A methionine sits at the very tip of the target chain, and in the starting model its flexible, oily side chain is surrounded by the loops of a nanobody. The target is a transglycosylase from Paenibacillus alvei, or possibly one domain of it. Every structure and binding change described here is computed, not measured.

Target sequence: MNCTCNQCKHEFDIDVQSRVLFDDVEEMYFTCPKCSEHYRVTVSNTDIRKKIKQIQKATADGNVNRMKKLKKQVNKMVEDLKEEVKNHG

Starting nanobody: QVQLVESGGGSVQAGGSLRLSCAASGQTSSINVLGWFRQAPGKEREGVAALDLELGLTYYADSVKGRFTVSLDNAKNTVYLQMNSLKPEDTALYYCAAMYGLFNFLSNREFVDYWGQGTQVTVSA

Here is the predicted structure of the unmutated complex.
Amino acid sequence: MNCTCNQCKHEFDIDVQSRVLFDDVEEMYFTCPKCSEHYRVTVSNTDIRKKIKQIQKATADGNVNRMKKLKKQVNKMVEDLKEEVKNHG
Amino acid sequence: QVQLVESGGGSVQAGGSLRLSCAASGQTSSINVLGWFRQAPGKEREGVAALDLELGLTYYADSVKGRFTVSLDNAKNTVYLQMNSLKPEDTALYYCAAMYGLFNFLSNREFVDYWGQGTQVTVSA
């Protein structure tokens, strides 16, 4: 997948990376290879990562109602974690 | 709930252009990525282009880069896909998609929160 950097207008293929921010909180991100502008894709903690595995299992089992319920829960958990990350730093 | 309605599909000869529209309605408060997927006969649905409202970026599959442009008209709550220099390989059912978080678009996975019904694009040689 290709994008254009907002900062320097360089076009590049996205290379998603991961890092630990603090405790069990991880960030998925990519950077512009020309100007190093940082773009956050998402954040996760241990509970979110466990729920993602549960979504994958529900999908494989064909349990559509459980999959949809878990996706809504994960979306809320990520939204709340984004606020926690913002306030931490 | 979000409802997505696509329009603008049709038949065109190679080298031609089409513009797809996707009107969004309903509650969109948590949705921050709007995009287009396509599915050719016998193939899996793939991401084509997306607009990320949180990061303010646009994304394109390598196969459409430089030919397709995604845009948003906030006043009409409508996302567009301008398709230029069309090729027979672009023939597919095109779906509008709305989702929470860029990861769901990049993974090309079933984490899309809302789908449109699709609009057919056919490109003849």
């Amino acid at each position: 997948m290709n994008c254009t950097c907002n900062q320097c207008k360089h076009e590049f293929d996205i290379d998603v990376q991961s890092r630990v921010l603090f405790d069990d909180v991880e960030e998925m991100y990519f950077t512009c290879p020309k100007c190093s502008e940082h773009y956050r894709v998402t954040v996760s903690n241990t509970d979110i990562r466990k729920k993602i595995k549960q979504i994958q299992k529900a999908t494989a089992d064909g349990n559509v109602n459980r999959m949809k319920k878990l996706k809504k829960q994960v979306n809320k958990m990520v939204e709340d974690l984004k606020e926690e990350v913002k306030n931490h730093g | 709930q979000v409802q997505l309605v696509e329009s603008g599909g049709g038949s065109v000869q190679a080298g031609g252009s089409l513009r797809l529209s996707c009107a969004a309605s309903g509650q969109t408060s948590s949705i921050n990525v709007l995009g287009w997927f396509r599915q050719a006969p016998g193939k899996e649905r793939e991401g084509v282009a997306a607009l990320d409202l949180e990061l303010g970026l646009t994304y394109y599959a390598d196969s459409v880069k430089g030919r397709f442009t995604v845009s948003l008209d906030n006043a009409k709550n409508t996302v567009y896909l301008q398709m230029n220099s069309l090729k027979p390989e672009d023939t597919a059912l095109y779906y509008c998609a709305a989702m929470y978080g860029l990861f769901n678009f990049l993974s090309n996975r079933e984490f899309v929160d809302y789908w449109g019904q699709g609009t057919q694009v056919t490109v003849s040689a």

Numbering runs sequentially along each chain, without an antibody scheme. The binder's CDR2 loop and nearby framework lie along the target's first residues, while CDR3 stretches from the target's Met1 across its strands to its helices. Each candidate adds mutations to the working design, the best binder so far, which at first is the starting nanobody.

The first candidate is Leu55Phe/Phe103Asn. Leu55 has a backbone hydrogen bond to target Asn6, and Phe103 rests against target Met28. If the binder takes these mutations, the complex is predicted to form far less readily. No reliable pose emerges. Replacing an aromatic ring with a small polar amide may spoil a hydrophobic contact, though the added bulk at 55 could also be responsible.

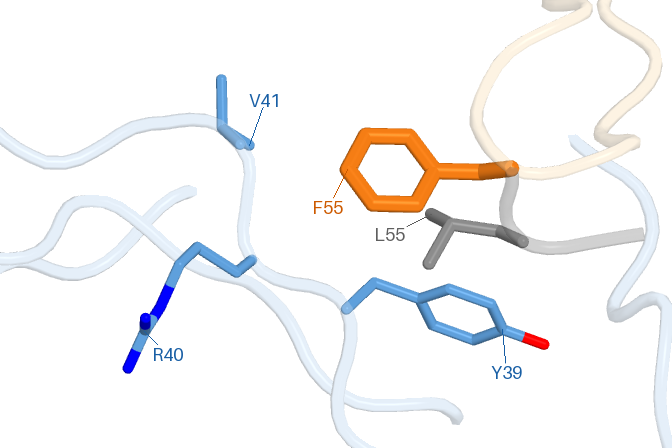
Leu55Phe, with the old side chain in gray, the new one in orange, and target Tyr39, Arg40 and Val41 in blue. Throughout, dashed lines are the polar contacts of just the one model drawn; the text counts only contacts that most of the models share.

Next the binder is altered by Leu55Gly/Leu102Phe, replacing the leucines that meet target Asn6 and Val41. Its modelled grip is thereby greatly loosened, and its placement becomes uncertain. Glycine might leave CDR2 too flexible, or phenylalanine might not fit where leucine did.

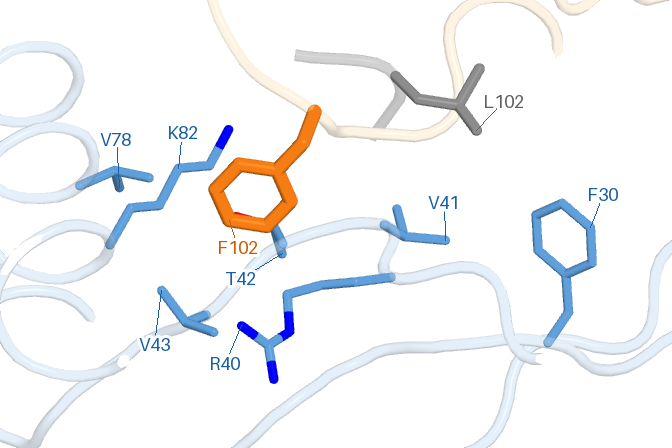
Leu102Phe, laid onto the earlier design's pose, near target Phe30, Val41 and Val78.

Gly56Ser/Phe103Leu/Phe105Arg changes a glycine with a backbone hydrogen bond to target Asn6, plus the rings that touch target Met28 and Met1. As far as predicted binding goes, the combination is highly detrimental. There is no dependable structure to inspect, but methionine packs well against aromatic rings, and losing them is a plausible cost.

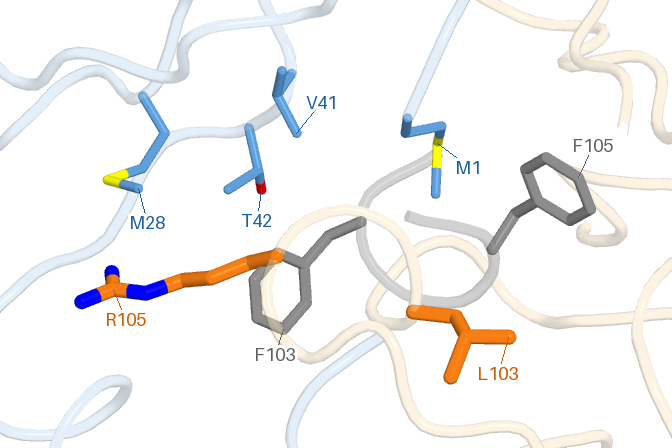
Phe103Leu and Phe105Arg with target Met1, Met28, Val41 and Thr42.

In Thr58Trp/Phe111Trp, the outgoing threonine only grazes target Asn2, Cys3 and Thr4, while the phenylalanine leans on target Ile55 and Lys71. Relative to the working design, the pair seems to disfavor complex formation in the model. Trp58 still only skims the surface. Trp111 meets target Ile52 and Ile55 and has a backbone hydrogen bond to Lys71, so the contacts offer no clear explanation for the decline.

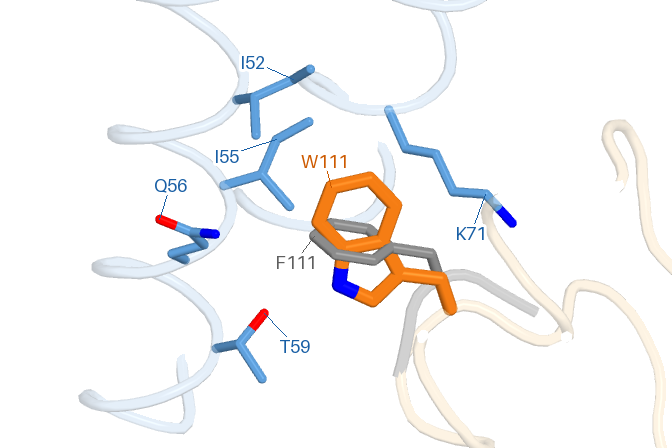
Phe111Trp among target Ile52, Ile55, Gln56 and Lys71.

With Tyr100Phe/Leu102Ile/Phe103Trp, it is the early part of CDR3 that changes. Tyr100 lies along target Asn75, Val78 and Glu79, Leu102 against target Val41, and Phe103 against target Met28. Predicted binding worsens sharply, leaving no trustworthy pose. Each swap is chemically conservative, which suggests that exact shape, or the tyrosine hydroxyl, matters here.

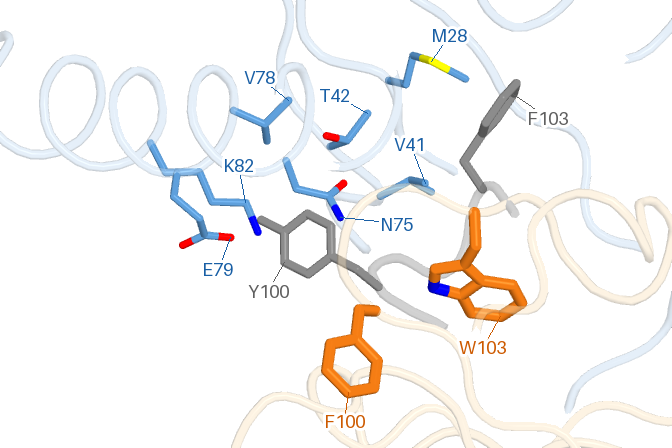
Tyr100Phe and Phe103Trp with target Met28, Val41, Asn75 and Glu79.

Tyr100Ala/Phe103Pro removes the rings facing the target's Asn75 helix and Met28. With these mutations, the complex is expected to form much less readily. The binder cannot be placed with confidence, perhaps because packing surface is lost or because proline restricts the loop's backbone.

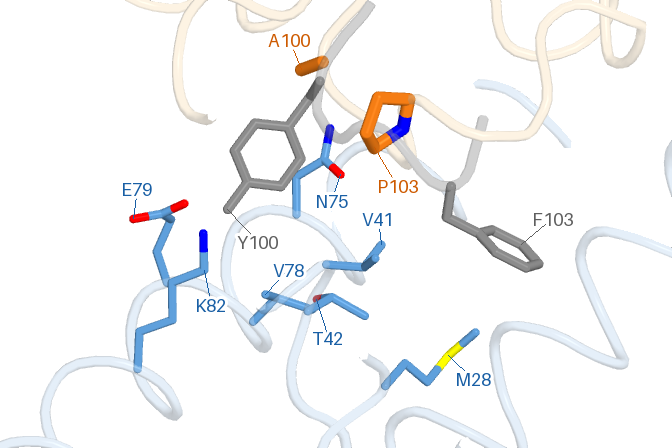
Tyr100Ala and Phe103Pro beside target Met28, Asn75, Val78 and Glu79.

Phe103Thr/Arg109Pro/Glu110Gly alters the ring on target Met28, an arginine with no steady partner, and a glutamate with a backbone hydrogen bond to target Lys71. The binder's computed grip is severely weakened, and no clear pose results. Every replacement of Phe103 so far has fared badly, but always in company. Here, proline and glycine could just as well have reshaped the loop.

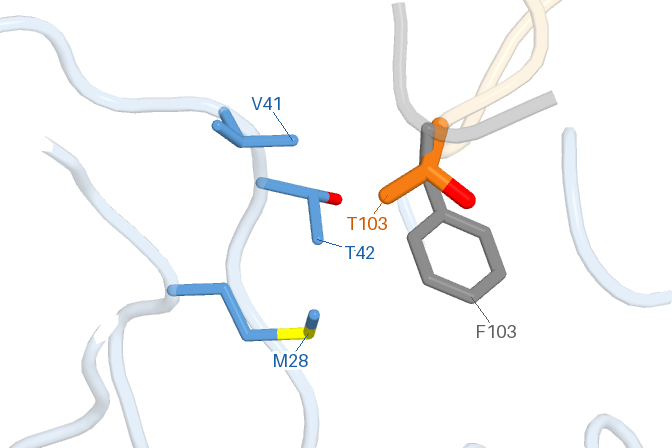
Phe103Thr next to target Met28, Val41 and Thr42.

In Met99Gly/Tyr100Arg/Val112Ile, the methionine has no lasting target contact, the tyrosine lies on the target's Asn75 helix, and the valine has a backbone hydrogen bond to target Lys71. For binding, this set is predicted to be very harmful. Without a reliable pose the cause stays open, although Met99 might support the loop from within.

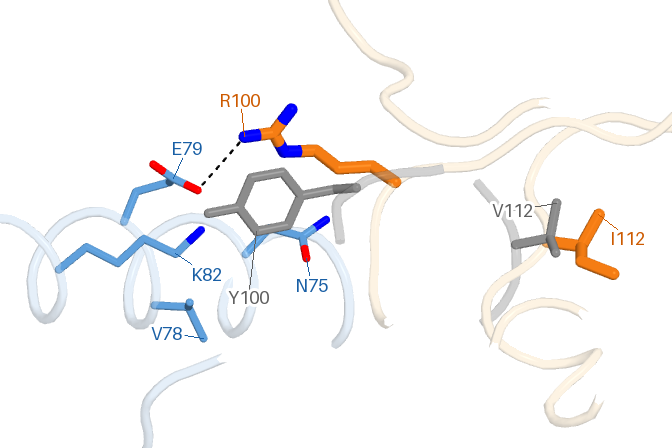
Tyr100Arg and Val112Ile with target Asn75, Val78, Glu79 and Lys82.

Thr58Val/Tyr59Ile/Gly101Leu spans both loops. Thr58 brushes the target's first strand, Tyr59 sits against target Met1, Cys3 and Ile14, and Gly101 has no steady contact. Compared with the working design, this candidate is predicted to favor complex formation, and all three mutations are carried forward.

Leu101 now reaches target Val78, Ile59 keeps target Met1 and Ile14, and Val58 remains peripheral. Binder Leu57 also trades target Asn6 for Cys3. A new hydrophobic contact where there was no side chain is an appealing explanation, though the mutations share the credit.

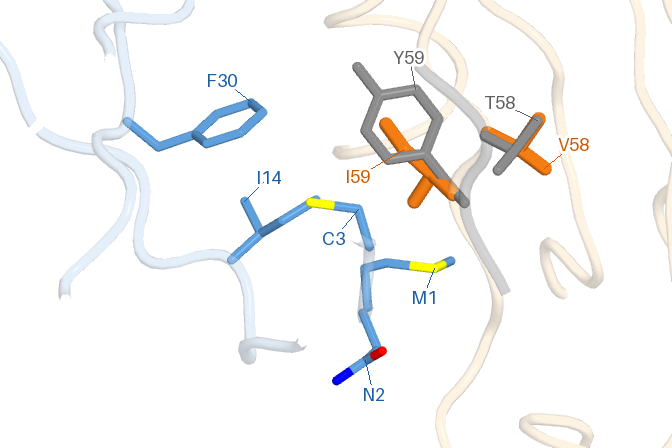
Tyr59Ile and Thr58Val near target Met1, Asn2, Cys3 and Ile14.

The next question is what Tyr100His/Asn104Gly does. Tyr100 now touches target Asn75 and Glu79, while Asn104 has no stable partner. Predicted binding improves, and both mutations join the working design.

His100 keeps the tyrosine's contacts and adds a hydrogen bond to target Glu79, which may make it a better match for this polar patch of helix. Gly104 makes no steady contact but could help the loop turn. The gain comes even though binder Phe111 loses its packing against target Gln56 and Lys71.

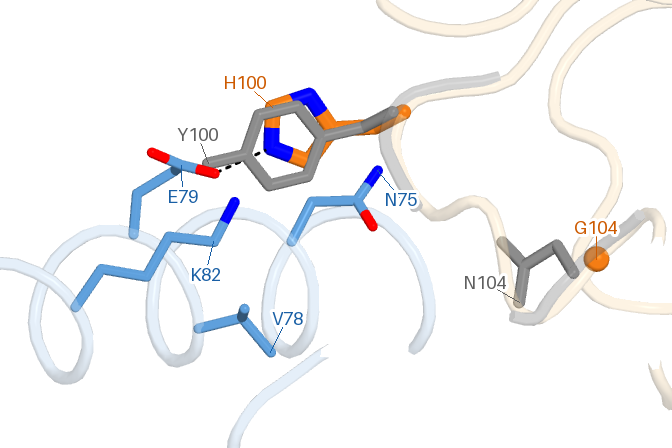
Tyr100His and Asn104Gly with target Asn75, Val78, Glu79 and Lys82.

His100Arg/Phe111Leu replaces that histidine, bonded to target Glu79, and a ring now resting on target Ile52 and Ile55. If the binder takes this pair, the complex is expected to form about as readily, so the working design stays. Arg100 touches target Asn75 and forms a salt bridge with Glu79, while Leu111 retains only target Ile55. Both mutations may be tolerated, or their effects may cancel. Either way, arginine can be accommodated at 100 in this background.

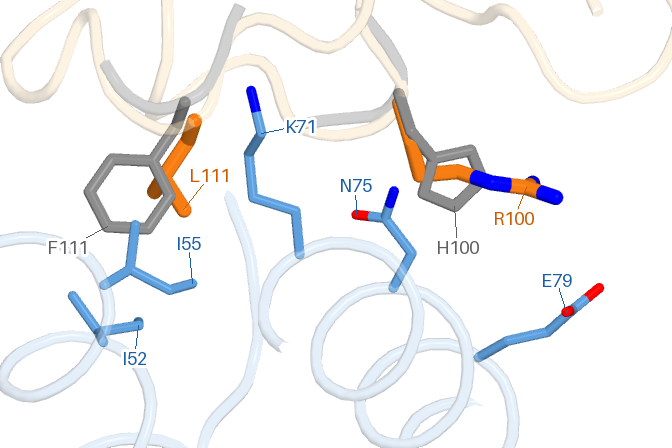
His100Arg and Phe111Leu with target Ile52, Ile55, Asn75 and Glu79.

The binder is then altered by Glu110Ile/Phe111Leu. Glu110 touches target Thr59 and has its backbone bond to Lys71, while Phe111 covers target Ile52 and Ile55. The predicted grip tightens, and this becomes the working design.

Ile110 keeps the backbone bond and settles against target Ile55 and Gln56, with Leu111 on Ile52. Elsewhere, binder Phe103 gains target Val41, and binder Leu106 gains target Ile14. A pair of aliphatic side chains probably suits this isoleucine-bearing helix face. The previous candidate also had Leu111, which hints at a role for Ile110 without isolating it.

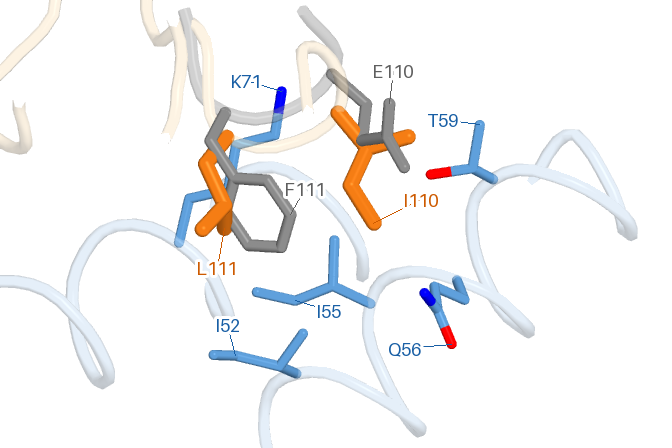
Glu110Ile and Phe111Leu among target Ile52, Ile55, Gln56, Thr59 and Lys71.

Leu106Val/Val112Trp shortens a leucine nestled among target Met1, Ile14 and Val41, and enlarges the valine bonded to target Lys71. Against the working design, it appears to strongly disfavor the modelled complex. Val106 hardly reaches Met1, although Trp112 keeps the backbone bond. Binder His100 also loses target Glu79, and binder Leu102 loses target Val41, suggesting that one or both mutations shift much of CDR3.

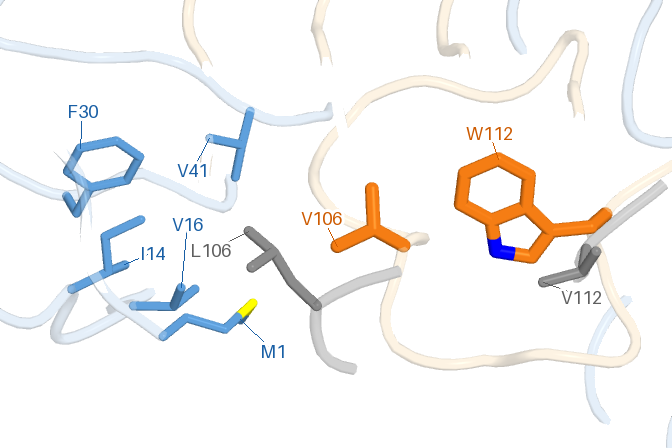
Leu106Val and Val112Trp with target Met1, Ile14, Val16, Phe30 and Val41.

In Val58Pro/Asp113Phe, it is a valine skimming the target's first strand and an aspartate hydrogen-bonded to target Asn75 that change. Computed binding worsens greatly, with no convincing pose. Phenylalanine cannot supply that side-chain bond, and proline might disturb the nearby backbone pairing of binder Tyr60 with target Asn2.

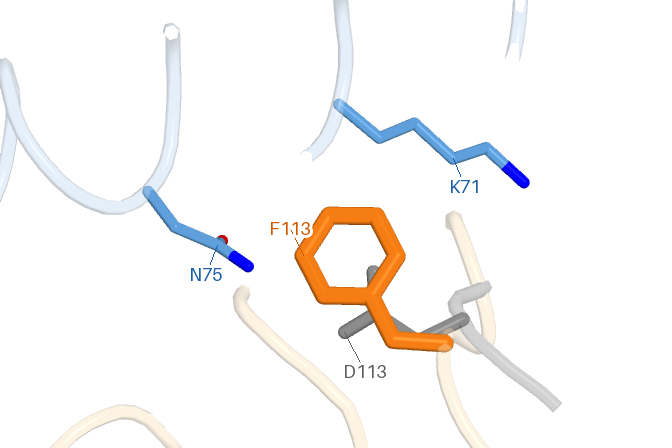
Asp113Phe beside target Lys71 and Asn75.

Leu57Tyr/Leu101Val exchanges one leucine lying on target Phe30 and Tyr39, and another on target Val78. Where predicted binding is concerned, the result is strongly detrimental. Tyr57 keeps its partners and adds target Cys3, but Val101 touches target Thr42 instead of Val78. Binder Phe103 trades target Val41 for Ile52, binder Leu106 loses target Met1 and Ile14, and binder Ala61 picks up Met1. Such scattered changes suggest that the nanobody sits differently.

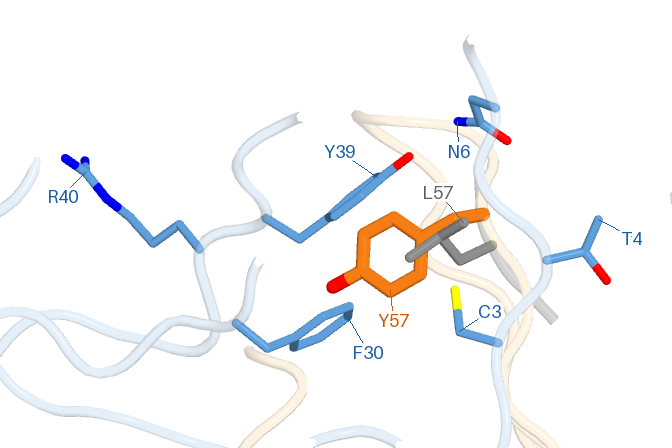
Leu57Tyr near target Cys3, Asn6, Phe30 and Tyr39.

Phe105Ile/Asp113Asn replaces the ring on target Met1 and the aspartate bonded to target Asn75. Relative to the working design, complex formation is predicted to be heavily disfavored. The pose is too uncertain to interpret, but the loss of the flat ring or of the negative charge could be to blame.

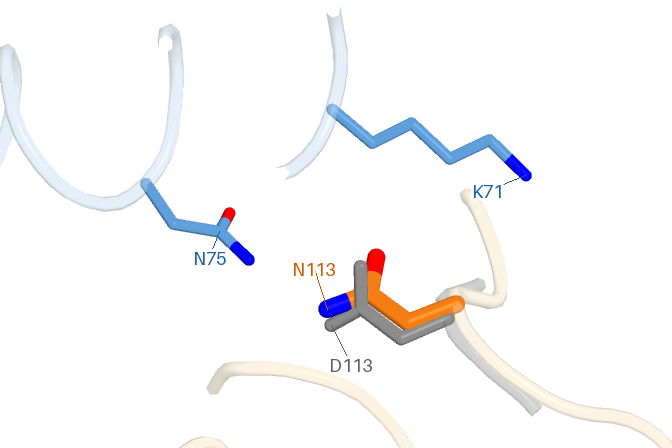
Asp113Asn, laid onto the earlier design's pose, with target Lys71 and Asn75.

Gly56Leu/Ile59His changes the glycine bonded to target Asn6 and the isoleucine touching target Met1 and Ile14. With this pair, the complex is expected to form less readily. Leu56 preserves the backbone bond, but His59 keeps only Ile14, and binder Leu106 loses its own contact with that target residue. Histidine may be too polar for this oily cluster, though a cost from replacing glycine cannot be excluded.

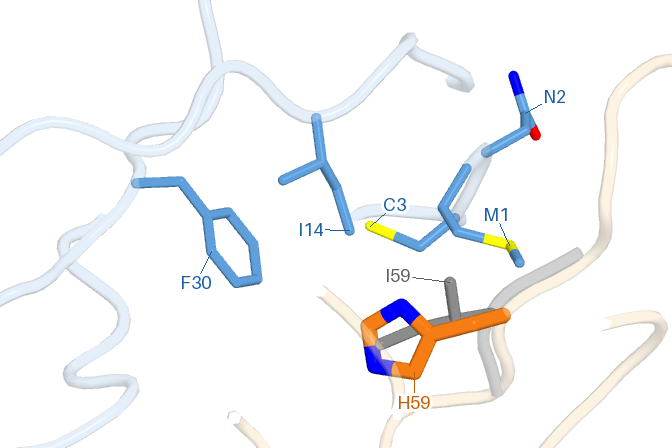
Ile59His near target Met1, Cys3, Ile14 and Phe30.

The best design overall carries Thr58Val/Tyr59Ile/Tyr100His/Gly101Leu/Asn104Gly/Glu110Ile/Phe111Leu. It is predicted to bind far better than the starting nanobody, with a confidently modelled interface.

Final sequence: QVQLVESGGGSVQAGGSLRLSCAASGQTSSINVLGWFRQAPGKEREGVAALDLELGLVIYADSVKGRFTVSLDNAKNTVYLQMNSLKPEDTALYYCAAMHLLFGFLSNRILVDYWGQGTQVTVSA

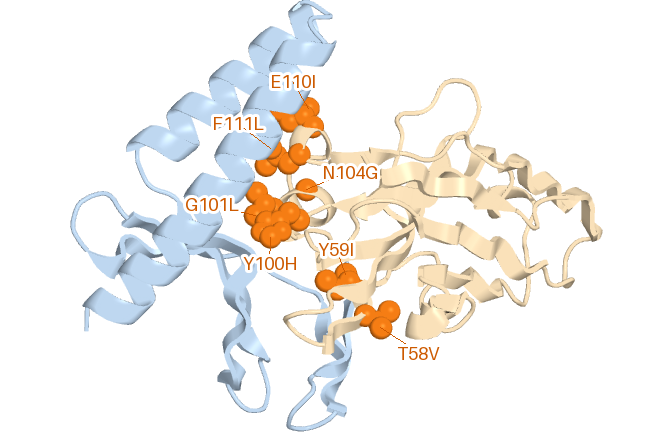
The whole final complex, with the target in pale blue, the binder in pale orange, and side chains that differ from the start as orange spheres.

The predictions favor a binder with a closely fitted hydrophobic middle. That means Ile59, Phe105 and Leu106 around target Met1, Leu57 on target Phe30 and Tyr39, and Leu102 and Phe103 over the target's Val41 and Met28 patch. On the helices, they favor aliphatic side chains: Leu101 reaching target Val78, and Ile110 and Leu111 covering target Ile55 and Ile52.

Polar contacts frame that middle. Binder position 100 suits a hydrogen-bond donor for target Glu79, with histidine retained and arginine apparently tolerated. Binder Asp113 pairs with target Asn75, and the untested binder Glu54 with target Lys82, while backbone hydrogen bonds engage target Asn2, Asn6 and Lys71.

Because mutations always came in groups, the warnings are provisional. The predictions argue against replacing the binder's Phe103, Phe105 or Asp113, shortening Leu101 or Leu106, or putting polar side chains against target Met1. Even conservative swaps deserve caution there, since this target appears to select for shape as well as hydrophobicity.